Substitutions in a minibinder against a SnoaL-like protein

The target is a bacterial SnoaL-like domain-containing protein.

Target sequence: MPEQAKAEEARIKALLEGWADAVRRHDLPAILAHHERDMVMFDLPPPLQCRGIEAYEQTWDLLFRYHKPGTAFDFRELAVTAGADVAFAVAIMWCGSDSSSNPIDKDGFLFRLTVGLRKVDGDWRIAHEHHSLPATD

Starting binder sequence: GKRSILELRIYQKRLAARQTERIENGEDKEEVIEEFKRRFEELVNQSDDPEFKRDAYELMREALEEMRRQ

All structures and outcomes here come from computation, and none has been measured in an experiment.

1. What does E42A, in the binder's second helix, do to the starting design? The ranking is essentially unchanged, so the starting design remains the current lead. Neither glutamate nor alanine keeps a contact with the target here, which probably explains why removing the charge matters so little.

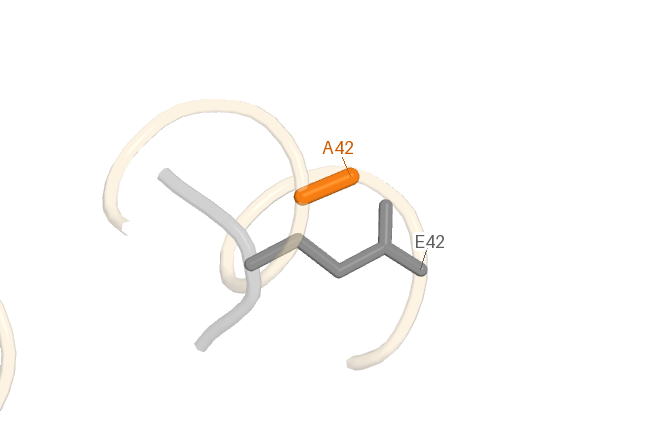
E42A, with the old side chain in gray and the new in orange; target residues, otherwise blue, are too distant to be drawn. Each close-up shows one of several predicted models, with close polar atoms joined by dashes; a bond that most other predictions lack is treated as absent in the text.

2. How does the binder fare with G1K/I10V/K13E, which alters its opening loop and first helix? It ranks far lower, and the calculation cannot place it reliably. In the current lead, Ile10 rests against target Leu44 and Phe109, and Lys13 against target Pro45 and Leu62, while Gly1 has no lasting contact. Shorter side chains may cover this nonpolar surface less well, though no single substitution can be blamed.

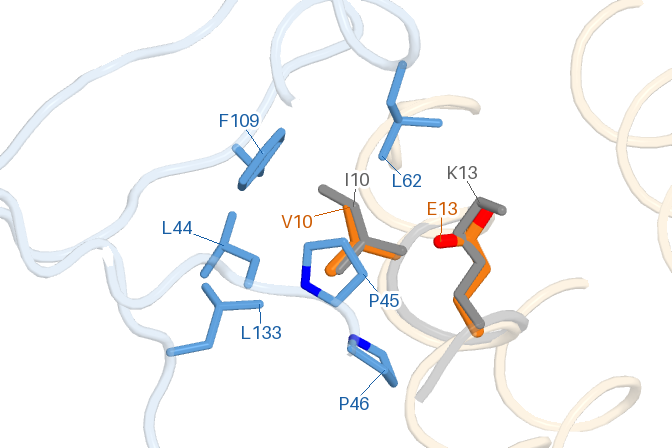
I10V and K13E beside target Leu44, Pro45, Leu62 and Phe109.

3. What follows from S4P, in the loop just before the first helix? The calculation strongly disfavors it. Binder Ser4 lies against target Gly108, whereas the proline variant has no dependable binding position. Proline restricts the backbone and lacks an amide hydrogen, either of which could unsettle the entry to the helix.

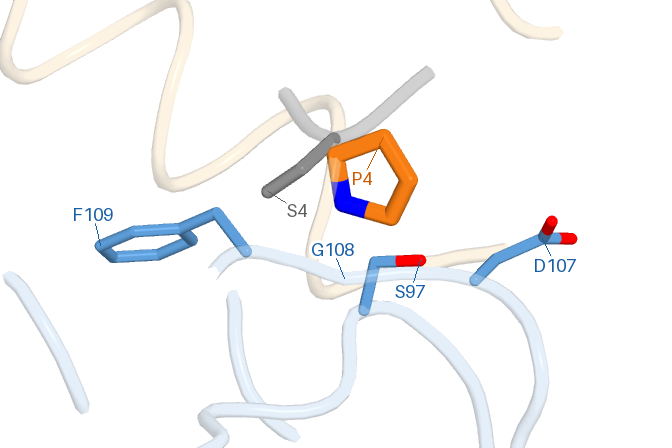
S4P overlaid on the current lead, near target Asp107, Gly108 and Phe109.

4. Where does I5V, at the start of the first helix, leave the design? It comes out behind in the prediction. Binder Ile5 leans on target Tyr66, and with valine the binder's placement becomes uncertain. Valine has one carbon fewer and may fit the ring less well, but there is no reliable structure to confirm this.

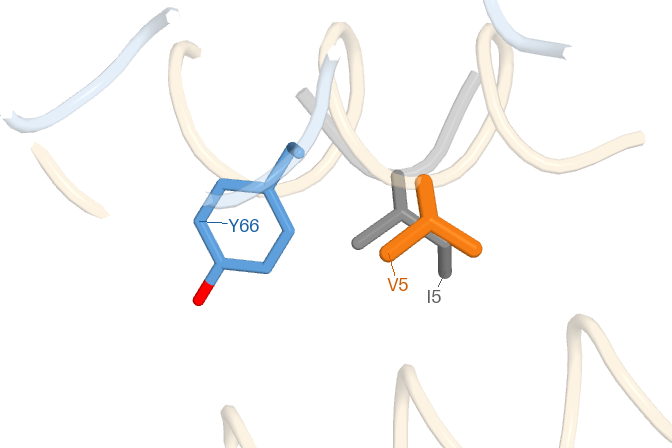
I5V overlaid on the current lead, beside target Tyr66.

5. What is the effect of K2Y/E7V/R39N, spread over the opening loop and first two helices? The variant is expected to be a much weaker binder. In the current lead, Lys2 touches target Asp107 and Glu7 lies against target Phe109, while Arg39 has no regular partner on the target. The first two substitutions are thus the likelier causes, although the new complex is too uncertain to inspect.

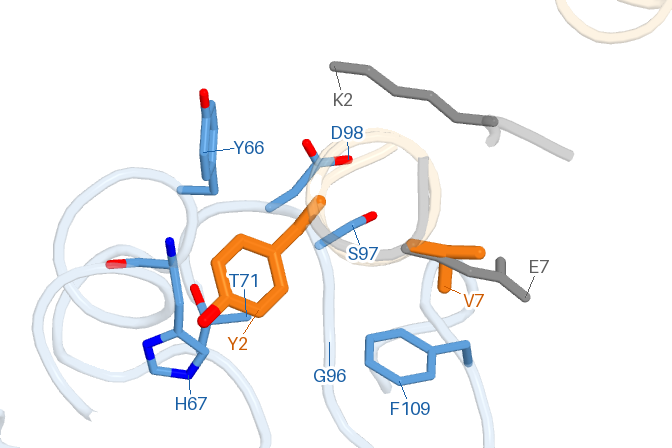
K2Y and E7V overlaid on the current lead, with target residues including Tyr66, Ser97 and Phe109.

6. How does K2R, in the opening loop, compare? It ranks about level with the current lead and is not kept. Arginine meets target Asp107 as lysine does, so one long, positive side chain appears to stand in for the other.

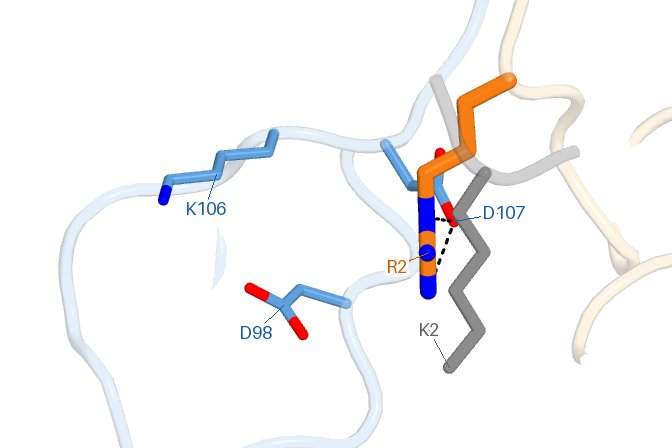
K2R near target Asp98, Lys106 and Asp107.

7. What happens with S4N/I5P/K37L, which changes the entry to the first helix and a site in the second? It comes out far ahead in the prediction and becomes the current lead. Where binder Ser4 touches only target Gly108, Asn4 also reaches target Asp107 and Phe109 and hydrogen-bonds to the Asp107 backbone. Binder Pro5 keeps the contact with target Tyr66, and proline often suits the first turn of a helix. Position 37 stays out of the interface. Elsewhere, binder Arg9 and Asp55 gain hydrogen bonds to target Tyr66, and Asp55 forms a salt bridge with target Arg65. The binder seems to seat better as a whole, but the credit cannot be divided among the substitutions.

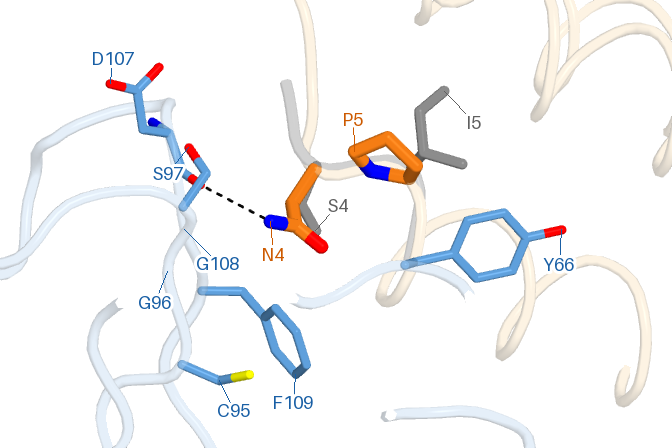
S4N and I5P with target Tyr66, Ser97, Asp107, Gly108 and Phe109.

8. How does the calculation treat R9Q/F52I/D55L, in the first and third helices? It ranks the variant far lower. Binder Gln9 still lies against target Leu62 and Tyr66 but lacks arginine's hydrogen bond, and Ile52 loses phenylalanine's faint contact with that tyrosine. Binder Leu55 touches Tyr66 too, yet cannot make aspartate's hydrogen bond to it or the salt bridge with target Arg65. Losing these polar links together is a plausible cause.

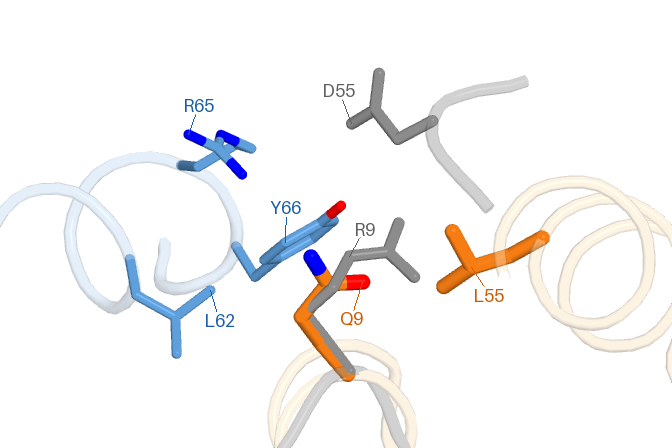
R9Q and D55L beside target Leu62, Arg65 and Tyr66.

9. What comes of N4S/Y11L/E51D, in the opening loop and the first and third helices? The prediction hardly moves, and the current lead stays. Binder Ser4 gives up the hydrogen bond to target Asp107 and touches only Gly108. Binder Leu11 just grazes target Leu133, which tyrosine meets more fully, and the shorter Asp51 loses the salt bridge with target Arg65. The contacts do not explain why these losses cost so little.

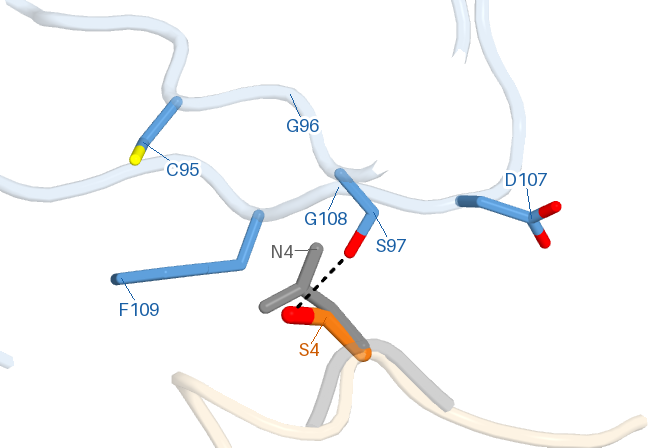
N4S near target Ser97, Asp107, Gly108 and Phe109.

10. Where does N4G/R14H/D55L, in the same three segments, rank? It falls far behind in the prediction, with no trustworthy placement. Glycine removes the side chain that bonds to the backbone of target Asp107, and leucine removes the carboxylate that engages target Arg65 and Tyr66. Binder Arg14 only skims the target loops around Leu44 and Leu133. D55L also features in round 8, which casts suspicion on it without isolating it.

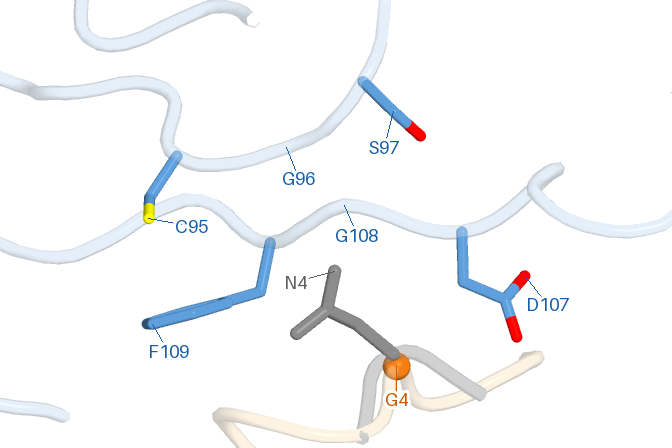
N4G near target Asp107, Gly108 and Phe109.

11. What does the loop substitution N4Y do alone? It is predicted to destabilize the complex greatly, leaving the binder's position unresolved. Binder Asn4 nestles against target Asp107, Gly108 and Phe109. Since serine is tolerated in round 9, the bulk of tyrosine is a likelier problem than the loss of asparagine's hydrogen bond.

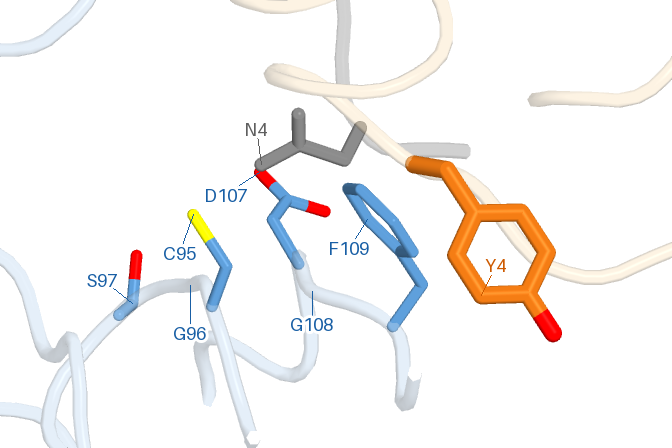
N4Y with target Cys95, Asp107, Gly108 and Phe109.

12. How does R9M, in the first helix, affect the design? The calculation favors it, and it becomes the current lead. Binder Met9 stays against target Tyr66 but loses arginine's hydrogen bond to it and the contact with target Leu62, so the contacts alone do not explain the gain. Perhaps a flexible, uncharged side chain suits the ring while avoiding the cost of partly burying a charge.

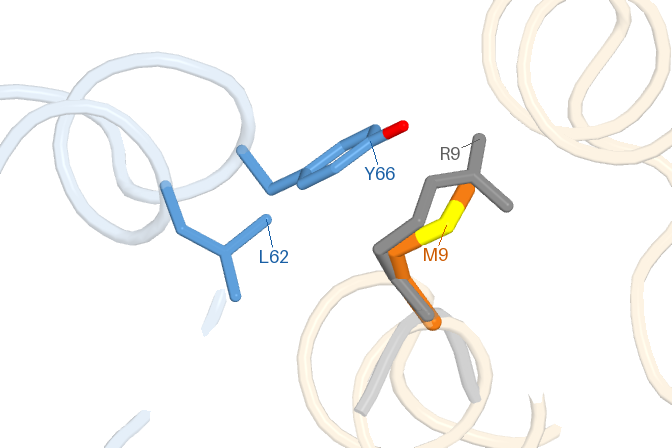
R9M beside target Leu62 and Tyr66.

13. What results from N4Y/E7D/D55A, in the opening loop and the first and third helices? A much weaker binder is expected, and no clear arrangement on the target emerges. In the current lead, Asn4 hydrogen-bonds to target Ser97 and Asp107, Glu7 meets target Phe109, and Asp55 holds target Arg65 and Tyr66. All three sites change, though round 11 suggests that N4Y could be enough.

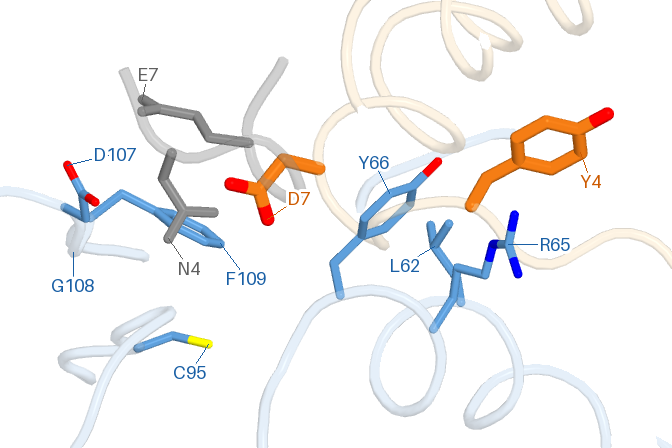
N4Y and E7D overlaid on the current lead, with target residues including Asp107, Gly108 and Phe109.

14. How does M9I/E51D/F52K, in the first and third helices, turn out? It ranks lower than the current lead. Binder Ile9 touches target Leu62 as well as Tyr66, and Lys52 meets that tyrosine more fully than phenylalanine does while forming a salt bridge with target Asp98. Binder Asp51 loses target Arg65, a loss tolerated in round 9. The contacts give no clear cause, although branched isoleucine may suit the helix less well than methionine.

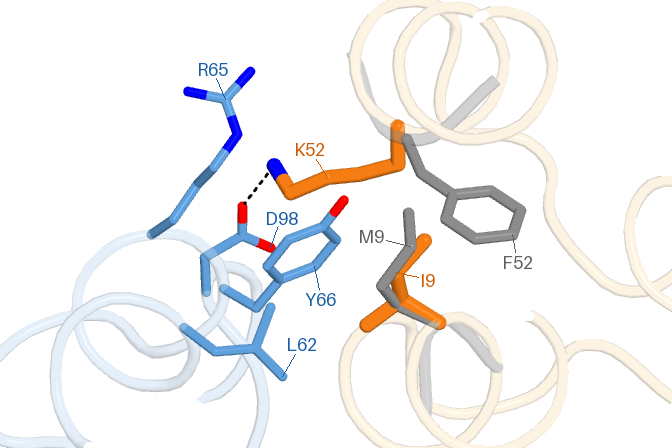
M9I and F52K with target Leu62, Arg65, Tyr66 and Asp98.

15. What about E7S/M9Y/R14M, all in the first helix? The calculation heavily disfavors it and finds no convincing complex. In the current lead, Glu7 meets target Phe109, Met9 meets target Tyr66, and Arg14 brushes the target loops around Leu44 and Leu133. Serine may be too short or tyrosine too large, but this round cannot separate the effects.

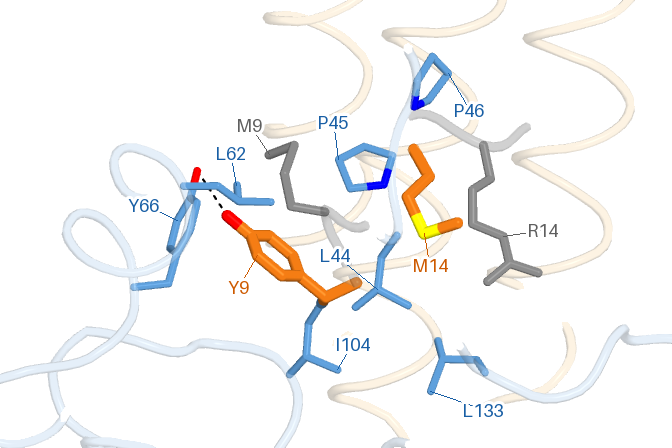
R14M and M9Y with target Leu44, Leu62, Tyr66 and Leu133.

16. What does E7D, in the first helix, do by itself? The variant ranks far lower and cannot be placed with confidence. Aspartate keeps the charge of binder Glu7 but is one methylene shorter, which suggests that reach toward target Phe109 matters. Its weaker tendency to form helices may also contribute.

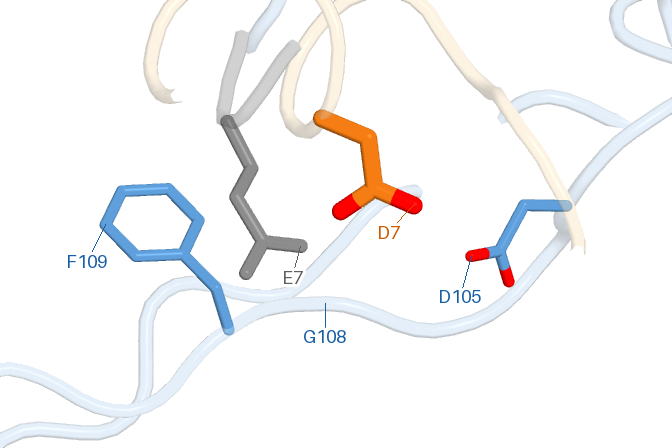
E7D near target Asp105, Gly108 and Phe109.

17. How does P5N/Y11L/A17Q, along the first helix, compare? It comes out roughly even and is not carried forward. Binder Asn5 and Leu11 have only glancing contact with target Tyr66 and Leu133, respectively, while Gln17 meets target Pro46 as alanine does. Binder Glu51 loses target Arg65, but binder Arg14 gains a hydrogen bond to the backbone of target Leu44, and binder Phe52 settles against Tyr66. These gains and losses may cancel.

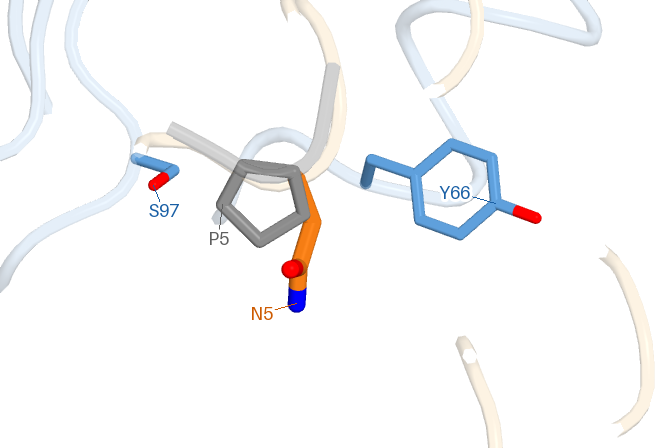
P5N beside target Tyr66 and Ser97.

18. What is the outcome of N4S/R22K/D55E, in the opening loop and the first and third helices? It comes out behind in the prediction. Binder Ser4 loses the hydrogen bonds to target Ser97 and Asp107, and position 22 remains outside the interface. Binder Glu55 still bonds to target Tyr66, but neither it nor Glu51 now pairs with target Arg65. Given the tolerance of N4S in round 9, leaving Arg65 without either partner seems the likelier cause.

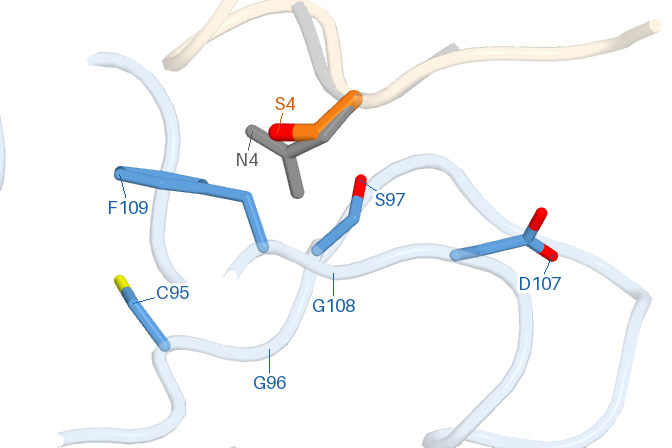
N4S with target Ser97, Asp107 and Gly108.

19. How does the design respond to L6S, in the first helix? The substitution is predicted to destabilize the complex severely, and the binding position becomes unclear. Binder Leu6 sits among target Leu62, Leu63, Tyr66 and Phe109. A small, polar serine would presumably leave this hydrophobic patch poorly filled.

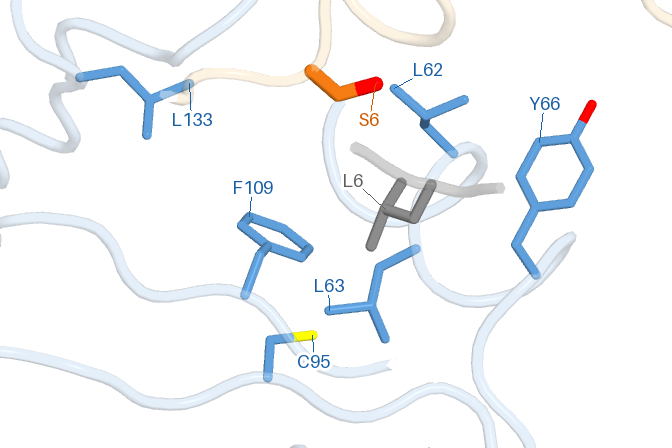
L6S overlaid on the current lead, among target Leu62, Leu63, Tyr66 and Phe109.

The best design is the lead from round 12, which carries S4N/I5P/R9M/K37L. It ranks far higher than the start, and its interface is predicted with confidence.

Final binder sequence: GKRNPLELMIYQKRLAARQTERIENGEDKEEVIEEFLRRFEELVNQSDDPEFKRDAYELMREALEEMRRQ

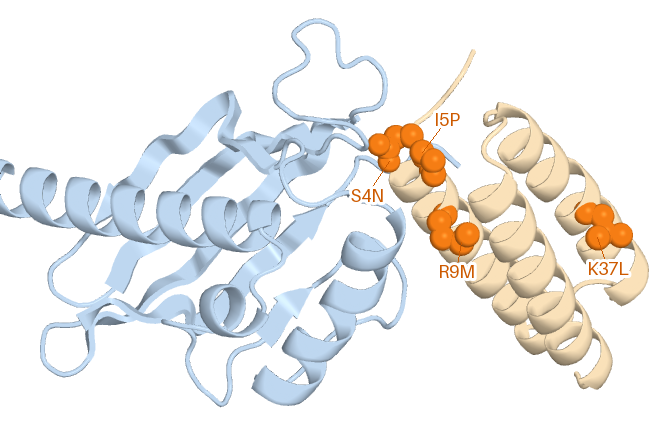
The final complex, with the target in pale blue, the binder in pale orange and the side chains that differ from the start as orange spheres.

The predictions favor a binder whose first helix covers the target's nonpolar surface. Binder Leu6 supplies hydrophobic bulk among target Leu62, Leu63, Tyr66 and Phe109, Glu7 has the length to meet Phe109, and Pro5 and Met9 lie against Tyr66, with methionine preferred to arginine. Binder Ile10, Lys13 and Ala17 extend the contact along target Leu44 to Pro46, though none is tested alone.

They also favor a small polar residue at binder position 4, with asparagine able to hydrogen-bond to target Ser97 and Asp107. In the third helix, aspartate at position 55 appears to suit target Arg65 and Tyr66, on evidence from combined substitutions only. Binder positions 11, 17, 42 and 51 seem more forgiving. The clearest things to avoid, by the calculation, are proline or tyrosine at position 4, valine in place of isoleucine at 5, serine at 6 and aspartate at 7.